# Reading an antibody interface on FliT

An arginine projects from a helix of the Marinomonas flagellar protein FliT, next to a patch of leucines bordered by charged side chains. This surface is the target for an antibody Fv made of a heavy chain (HC) and a light chain (LC). All structures and binding outcomes here are computed predictions, not experimental measurements.

Target sequence: MFDMSHLTELSATLEQSVIEKDIEKIQLLCEENDRFILTIQPLENPVDNGKVKRFILLHQAATQLIRDVHAEMQKQLYQTNKTRKGVSKYKGVKNAE

Starting design: VH: QVQLQESGPGLVKPSETLSLTCTVSGFSIKYEDYHWVRQAPGKGLEWLGVITSRGNTNYNTPFTSRLTISVDTSKNQFSLKLSSVTAADTAVYYCARAELFILDHWGQGTLVTVSS VL: EIVLTQSPDFQSVTPKEKVTITCRASQSVVDFLHWYQQKPDQSPKLLIKHASESMSGIPSRFSGSGSGTDFTLTINSLEAEDAATYYCQQSDSYPYTFGQGTKLEIK

This is the structural model for those sequences.
Amino acid sequence: MFDMSHLTELSATLEQSVIEKDIEKIQLLCEENDRFILTIQPLENPVDNGKVKRFILLHQAATQLIRDVHAEMQKQLYQTNKTRKGVSKYKGVKNAE
Amino acid sequence: QVQLQESGPGLVKPSETLSLTCTVSGFSIKYEDYHWVRQAPGKGLEWLGVITSRGNTNYNTPFTSRLTISVDTSKNQFSLKLSSVTAADTAVYYCARAELFILDHWGQGTLVTVSS
Amino acid sequence: EIVLTQSPDFQSVTPKEKVTITCRASQSVVDFLHWYQQKPDQSPKLLIKHASESMSGIPSRFSGSGSGTDFTLTINSLEAEDAATYYCQQSDSYPYTFGQGTKLEIK
């Protein structure tokens, strides 16, 4: 069952993690929330729909930040590991699932 | 402790290009959106445009043909160029960072006067 | 383009009184409406984000309310230091727009 108090808690937690740039926590939260966000339906209350829109935008921003960080980490690992050290770790943040 | 600082010439001649740079410290510029806002003397705030963390730009309609916003990640700076200026472009120019779509960090502003 | 219309344009206020500033949007901005304070020769300072969420360090006498098209900034028990120009701003869609401003003076 969709619950506005649960959405509010998820929003606050994810927002704080993005502000702090805590990449590992953001990735965990995004992975946990992916299925939830796909189940969100339009609500009758305009205020609640605004909070849902805000959460979806927050989640999109957080996901994009993770993608950008992963791309940079892959680039750095490739450039530093010409001797093959750590090549298997070049997607480490994403692979920490 | 994100800090933003505008720099550039305070005086620009009509028909020339106004060029400003915003230097960002305390955070990498590559992960956030950066905006320019201006304020003519005695007037209100006017949004000029944005460059996103992925390099996409969106400019306010009156400026689409004259405005260029760009980023230099190696210097942690972003820039504004406004071509073909007139006296109407005299204003204090602010750079600002958007955190989660909210302009929460502003530079101190720099006055640019367009005059012969 | 979303037009934000503030009211009043100007108000002279006695200290400790309640001040109410309104912002009306030409179309719904949901809760993507933010309030700024600007003192002379200073940058705008964000007070309230998303209609009602006070920023850290903002005095509790400032509050915001509203959603959709009608928004209000309230200052309960005005202080002398609150003399400034106040702006609403929407971030629902590009271009971002500001209200024309409300200047508060102390009597």
């Amino acid at each position: 069952m969709f619950d506005m108090s649960h959405l509010t808690e998820l929003s606050a937690t994810l927002e704080q993690s993005v502000i702090e740039k805590d990449i590992e926590k953001i990735q965990l939260l995004c992975e946990e929330n992916d299925r939830f966000i796909l189940t969100i339906q339009p609500l009758e209350n305009p205020v609640d729909n605004g909070k849902v829109k805000r959460f979806i935008l927050l989640h999109q921003a957080a996901t994009q930040l993770i993608r950008d960080v992963h791309a940079e980490m892959q680039k750095q690992l490739y450039q530093t590991n010409k001797t093959r050290k750590g090549v298997s770790k070049y997607k480490g943040v994403k692979n920490a699932e | 402790q994100v800090q933003l600082q505008e720099s550039g010439p305070g005086l620009v001649k009509p028909s020339e290009t106004l060029s400003l740079t915003c230097t960002v410290s305390g955070f990498s510029i590559k992960y956030e959106d950066y905006h320019w806002v201006r304020q003519a003397p005695g007037k209100g705030l006017e949004w000029l445009g944005v460059i996103t963390s992925r390099g996409n730009t969106n400019y306010n309609t009156p400026f689409t043909s004259r405005l260029t916003i760009s980023v230099d990640t190696s210097k942690n700076q972003f820039s504004l160029k406004l071509s073909s200026v007139t006296a109407a472009d005299t204003a204090v120019y602010y750079c600002a960072r958007a955190e989660l779509f909210i302009l929460d960090h502003w530079g101190q502003g720099t006055l640019v006067t367009v005059s012969s | 383009e979303i037009v934000l219309t503030q009211s009043p344009d100007f108000q002279s206020v006695t200290p400790k009184e309640k001040v109410t500033i309104t912002c009306r949007a030409s179309q719904s901005v949901v809760d993507f409406l933010h309030w700024y304070q600007q003192k002379p020769d200073q940058s705008p300072k964000l007070l309230i984000k998303h209609a009602s969420e006070s920023m850290s360090g903002i005095p509790s006498r400032f509050s915001g309310s509203g959603s959709g098209t009608d928004f209000t900034l309230t200052i309960n028990s005005l202080e002398a230091e609150d003399a400034a120009t106040y702006y609403c701003q929407q971030s629902d869609s590009y271009p971002y727009t500001f209200g024309q401003g409300t200047k508060l003076e102390i009597k």

Numbering is sequential along each chain. Each trial mutates the template, the best design so far, and is compared with it. Mutations carry forward only when a variant becomes the new template.

## The CDR-H2 edge and the central helix

Problem 1. What does HC p.Arg54Tyr do in CDR-H2?

Solution. It scores below the template. HC Arg54 lies against target Gln64 and forms a salt bridge with target Asp68. Tyrosine cannot supply that positive charge, but the variant has no reliable modelled pose, so the cause is uncertain.

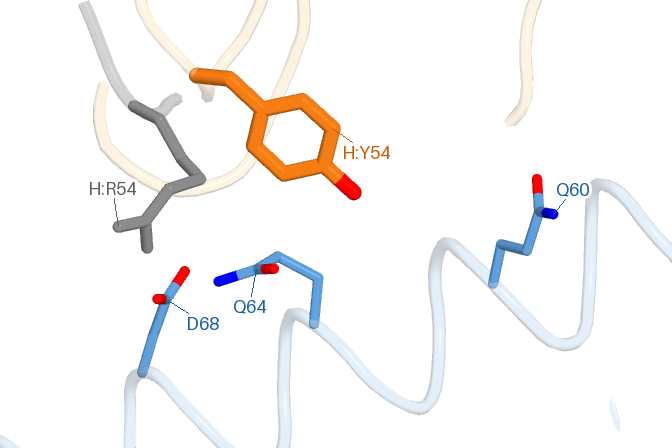
HC p.Arg54Tyr near target Gln64 and Asp68, with the old side chain gray, the new one orange and target residues blue. Each close-up shows one of several predicted models, with close polar atoms joined by dashes; a bond that most other predictions lack is treated as absent in the text.

Problem 2. How does HC p.Phe101Trp fare in CDR-H3?

Solution. It is predicted to improve binding and becomes the template. Phenylalanine touches target Leu57, while tryptophan also reaches Leu58. Its larger ring probably covers more of this hydrophobic patch. LC Asp31 also gains contact with target Arg54.

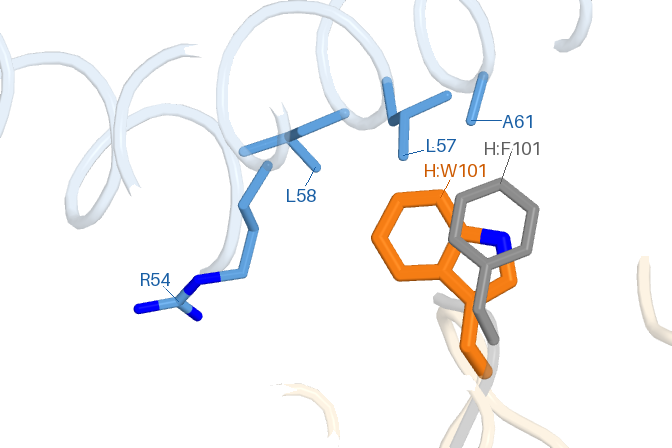
HC p.Phe101Trp with target Arg54, Leu57, Leu58 and Ala61.

Problem 3. What follows from LC p.His50Gln in CDR-L2?

Solution. A large predicted loss. LC His50 rests against target Arg54 and hydrogen bonds to it. Glutamine can also hydrogen bond, so the flat ring may matter, though the variant cannot be placed well enough to tell.

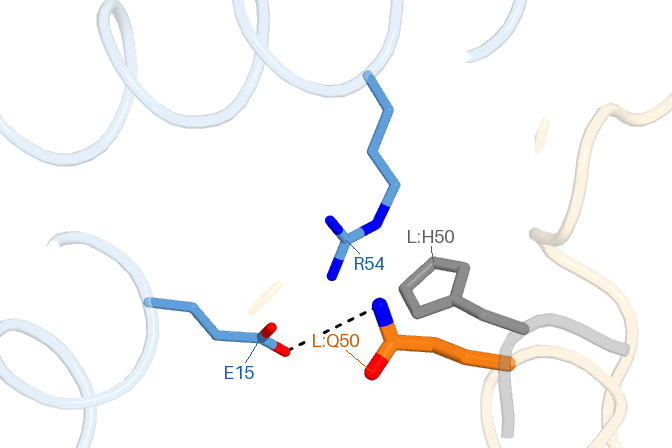
LC p.His50Gln with target Glu15 and Arg54.

Problem 4. What happens when HC p.Arg54Asn/p.Asn58Lys in CDR-H2 joins LC p.Val30Asp in CDR-L1?

Solution. The variant scores about level, and the template stays. HC Asn54 gives up the contacts with target Gln64 and Asp68, and HC position 58 has no lasting contact either way. LC Asp30 stays against target Gly50 and adds a salt bridge to Lys53, while LC Asp31 slips off target Arg54. Gains and losses may cancel.

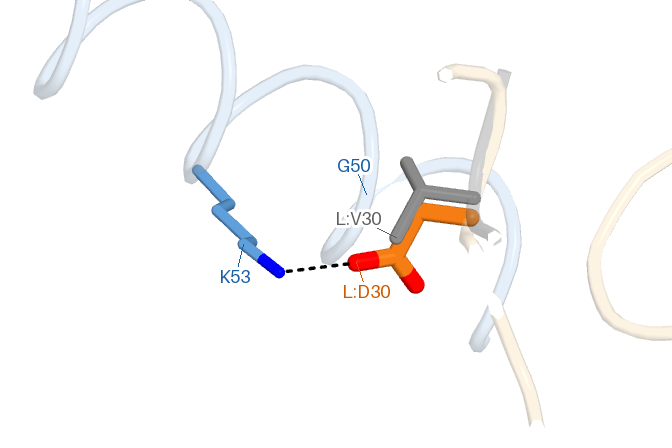
LC p.Val30Asp with target Gly50 and Lys53.

## CDR-H3 and the other heavy-chain loops

Problem 5. How does the calculation treat HC p.Glu99Asp in CDR-H3?

Solution. It favors the mutation, which enters the template. The shorter acid still touches target Ile19 but loses the salt bridge to target Lys21. These contacts do not explain the gain.

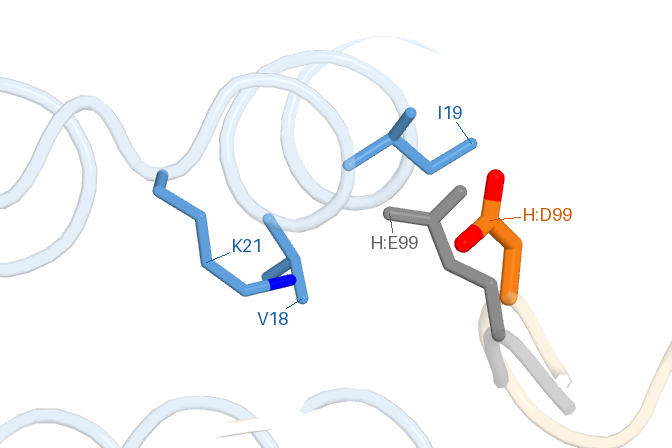
HC p.Glu99Asp with target Val18, Ile19 and Lys21.

Problem 6. What does HC p.Arg54Tyr do on this template?

Solution. It is predicted to bind far worse. Tyrosine touches target Asp68, but a hydrogen bond replaces the salt bridge, and the Gln64 contact disappears. HC Asp99 also leaves target Ile19, and LC Asp31 leaves target Arg54, suggesting that the bulky ring disturbs the wider fit.

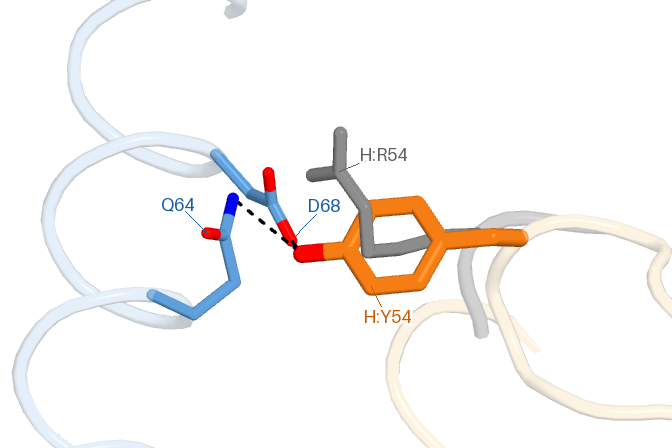
HC p.Arg54Tyr with target Gln64 and Asp68.

Problem 7. What comes of HC p.Tyr34Trp/p.Leu100Val/p.Ile102Tyr, spanning CDR-H1 and CDR-H3?

Solution. The set scores far below the template. Of the original residues, only HC Leu100 holds steady contact, with target Glu15, Val18 and Leu58. The variant yields no dependable pose, and this trial cannot separate the mutations.

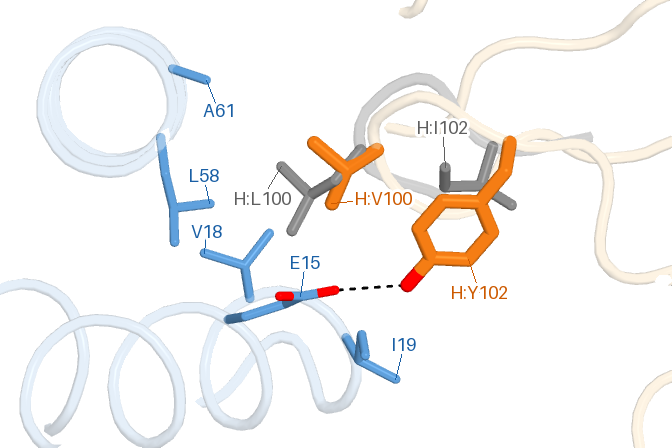
HC p.Leu100Val/p.Ile102Tyr with target Glu15, Val18, Ile19 and Leu58.

Problem 8. What does HC p.Leu100Val do alone?

Solution. It is strongly disfavored by the calculation. Valine keeps target Glu15 and Val18 but misses Leu58, although LC His50 gains a hydrogen bond to target Arg54. In this loop, the shorter side chain probably leaves hydrophobic surface uncovered.

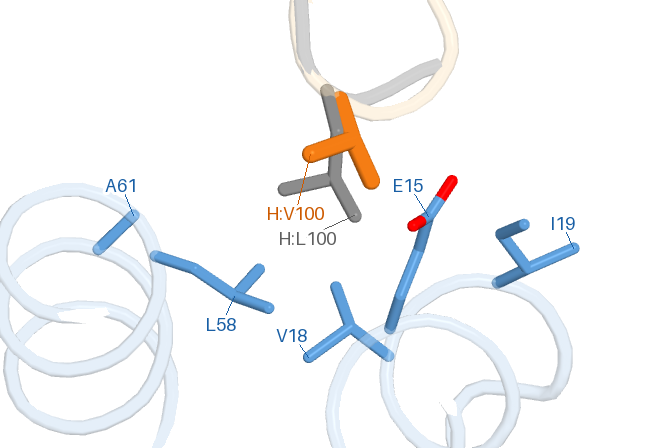
HC p.Leu100Val with target Glu15, Val18 and Leu58.

Problem 9. And HC p.Ile102Tyr alone?

Solution. Predicted binding is essentially unchanged, so the template stays. Isoleucine has no stable contact, whereas tyrosine hydrogen bonds to target Glu15. That bond may only repay the cost of displacing water.

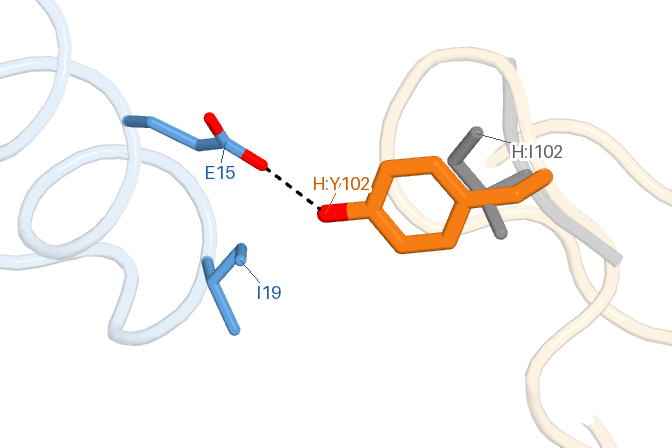
HC p.Ile102Tyr with target Glu15 and Ile19.

## The CDR-H1 and CDR-L1 flanks

Problem 10. How does HC p.Lys30Ile fare together with LC p.Val30Ile/p.Phe32Trp?

Solution. The predicted loss is large. HC Ile30 only grazes target Glu72, where lysine made a salt bridge. LC Ile30 keeps target Gly50, while LC Trp32 keeps target Arg54 but loses Leu57. HC Asp99, HC Trp101 and LC Asp31 also lose their respective contacts with target Ile19, Leu58 and Arg54. Both the missing charge and the added bulk could contribute.

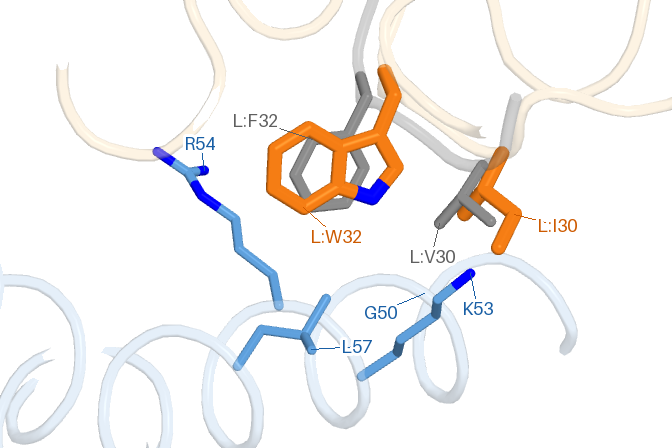
LC p.Val30Ile/p.Phe32Trp with target Gly50, Arg54 and Leu57.

Problem 11. What about HC p.Phe27Asp/p.Tyr31Gln with LC p.Phe32Glu?

Solution. This variant is predicted to bind much worse. In the template, HC Phe27 meets target Lys21, HC Tyr31 covers target Leu65, Asp68 and Val69, and LC Phe32 lies over target Arg54 and Leu57. The polar replacements give no trustworthy pose, plausibly because so much aromatic surface goes at once.

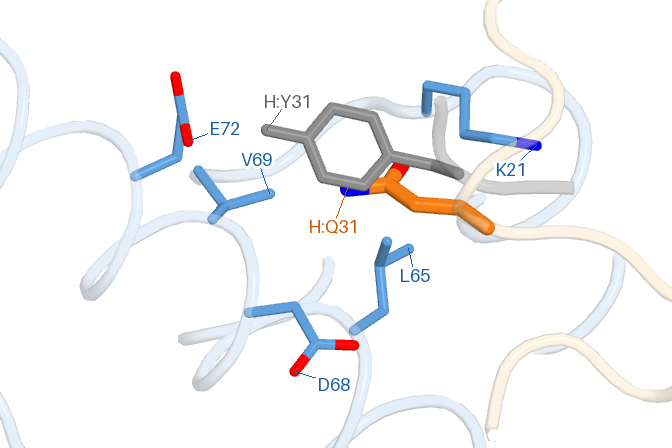
HC p.Tyr31Gln with target Lys21, Leu65, Asp68 and Val69.

## Around target Arg54 and the leucine patch

Problem 12. What results from HC p.Leu100Val/p.Ile102Tyr/p.Asp104Ala in CDR-H3?

Solution. The set scores above the template and replaces it. HC Val100 touches target Leu58, giving up Glu15 and Val18, while HC Tyr102 both leans on and hydrogen bonds to target Glu15. HC Tyr31 gains target Lys21, and HC Trp101 gains target Arg54. HC position 104 has no steady contact before or after.

Since valine alone is strongly disfavored and tyrosine alone is neutral, the loop may settle differently in this combination. Alanine is not tested alone, so the credit belongs to the set.

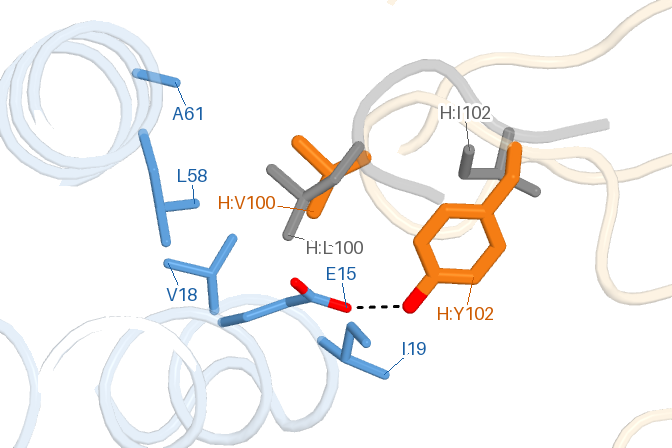
HC p.Leu100Val/p.Ile102Tyr with target Glu15, Val18 and Leu58.

Problem 13. What is the effect of LC p.Asp31Ser in CDR-L1?

Solution. It is predicted to impair binding severely. Aspartate sits against target Arg54 in a salt bridge, whereas neutral serine makes no lasting contact. LC Lys49 now also lies near that arginine, so repulsion may add to the lost attraction.

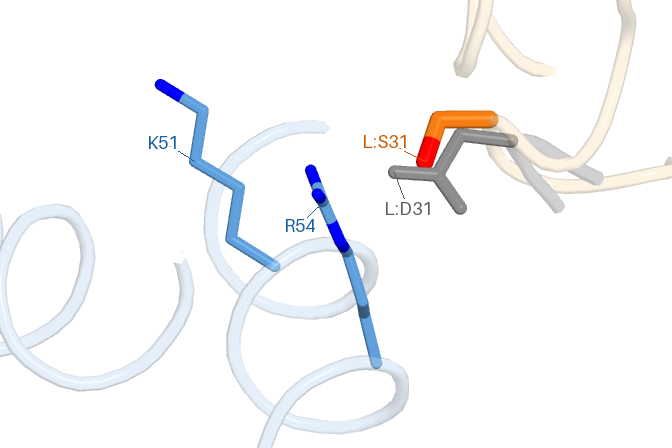
LC p.Asp31Ser with target Lys51 and Arg54.

Problem 14. How does HC p.Trp101Phe fare in the current CDR-H3?

Solution. It scores below the template. Phenylalanine retains target Leu57 and Leu58 but loses Arg54, which also stops resting against LC Asp31. New contacts link HC Val100, LC His50 and LC Asp92 to target Val18, Glu15 and Lys53, respectively, without making up the difference. As in trial 2, tryptophan's broader reach seems useful.

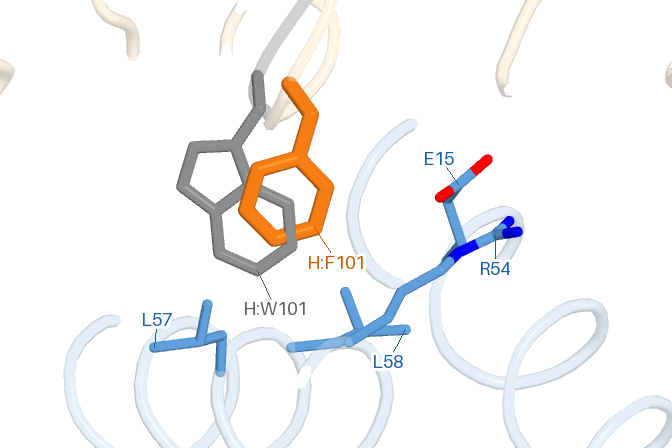
HC p.Trp101Phe with target Arg54, Leu57 and Leu58.

Problem 15. What does LC p.Phe32Val do in CDR-L1?

Solution. The calculation strongly disfavors it. Valine merely brushes target Arg54 and loses Leu57. HC Val100, Trp101 and Tyr102 also lose packing against target Leu58, Leu57 and Glu15, respectively, although LC Asp31 gains target Lys51 and LC His50 bonds to target Glu15. The phenyl ring may help seat CDR-H3.

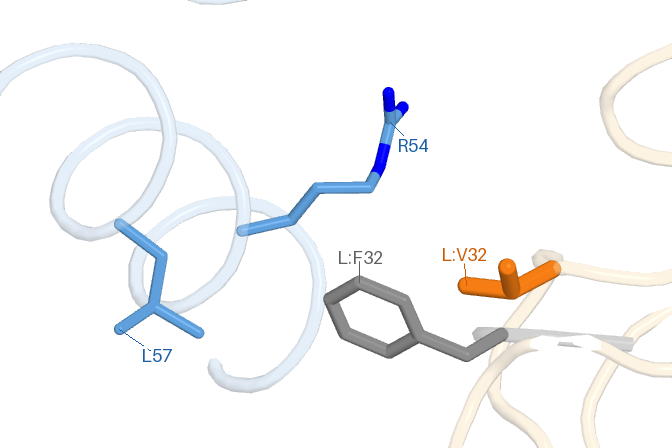
LC p.Phe32Val with target Arg54 and Leu57.

## The surface at target Leu65 and Val69

Problem 16. What follows from HC p.Tyr31Lys in CDR-H1?

Solution. It is predicted to bind worse. Tyrosine spans target Lys21, Leu65, Asp68 and Val69, while lysine only skims Lys21. HC Lys30 loses its salt bridge to target Glu72, and HC Trp101 loses target Arg54. A flexible, charged chain seems a poor substitute for a ring on this partly hydrophobic surface.

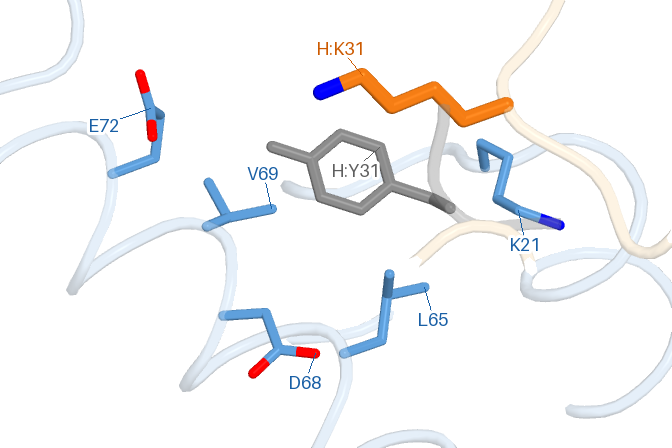
HC p.Tyr31Lys with target Lys21, Leu65, Asp68, Val69 and Glu72.

Problem 17. How does HC p.Tyr31Arg/p.Arg97Tyr/p.Tyr102Ser fare across CDR-H1 and CDR-H3?

Solution. It scores far below the template. The set replaces the broadly contacting HC Tyr31 ring, the HC Tyr102 partner of target Glu15, and HC Arg97, which hardly reaches target Ile19. No reliable pose emerges, and no single mutation can be blamed.

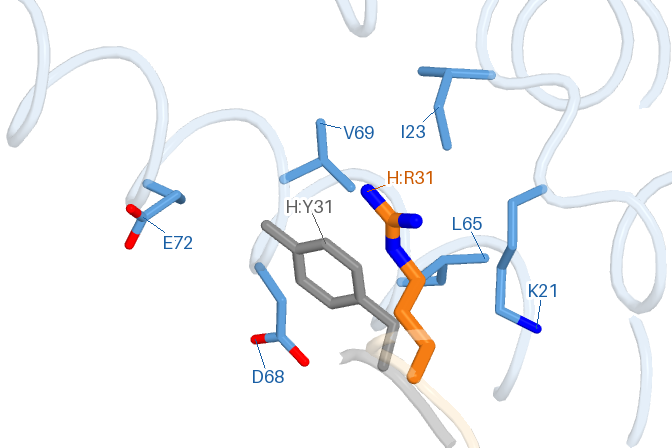
HC p.Tyr31Arg, laid onto the template's pose, with target Lys21, Leu65, Asp68 and Val69.

## The whole interface

The best design comes from trial 12 and scores far above the start. It carries HC p.Glu99Asp/p.Leu100Val/p.Phe101Trp/p.Ile102Tyr/p.Asp104Ala, with LC unchanged.

Final design: VH: QVQLQESGPGLVKPSETLSLTCTVSGFSIKYEDYHWVRQAPGKGLEWLGVITSRGNTNYNTPFTSRLTISVDTSKNQFSLKLSSVTAADTAVYYCARADVWYLAHWGQGTLVTVSS VL: EIVLTQSPDFQSVTPKEKVTITCRASQSVVDFLHWYQQKPDQSPKLLIKHASESMSGIPSRFSGSGSGTDFTLTINSLEAEDAATYYCQQSDSYPYTFGQGTKLEIK

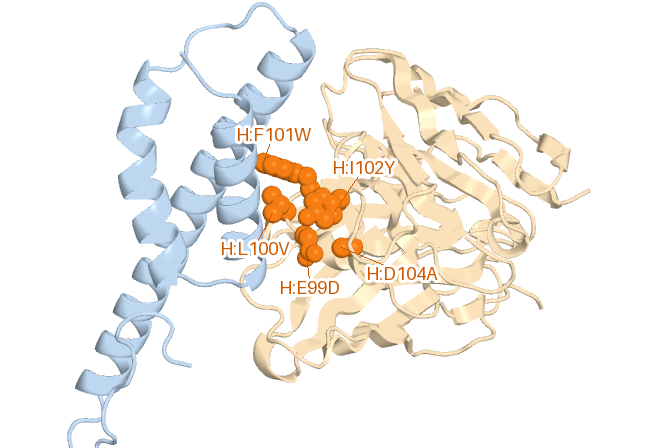
The final complex, with the target pale blue, the binder pale orange and side chains that differ from the start as orange spheres.

The predictions favor rings and negative charge around target Arg54. HC Trp101 and LC Phe32 cover it and the adjoining leucines, LC His50 lies alongside, and LC Asp31 and the untested LC Glu53 supply salt bridges. In CDR-H3, they prefer the shorter acid at HC position 99 and a hydrophobic residue at 100 that reaches target Leu58. Valine is favored there only in the set with HC Tyr102 and Ala104.

On the flank, they favor aromatic HC Tyr31 over target Leu65 and Val69. The best design also keeps positive HC Arg54 and Lys30 opposite target Asp68 and Glu72, though neither charge is shown to be essential. The changes to avoid are tyrosine at HC 54, lysine at HC 31, serine at LC 31, and shrinking or removing the rings that surround target Arg54.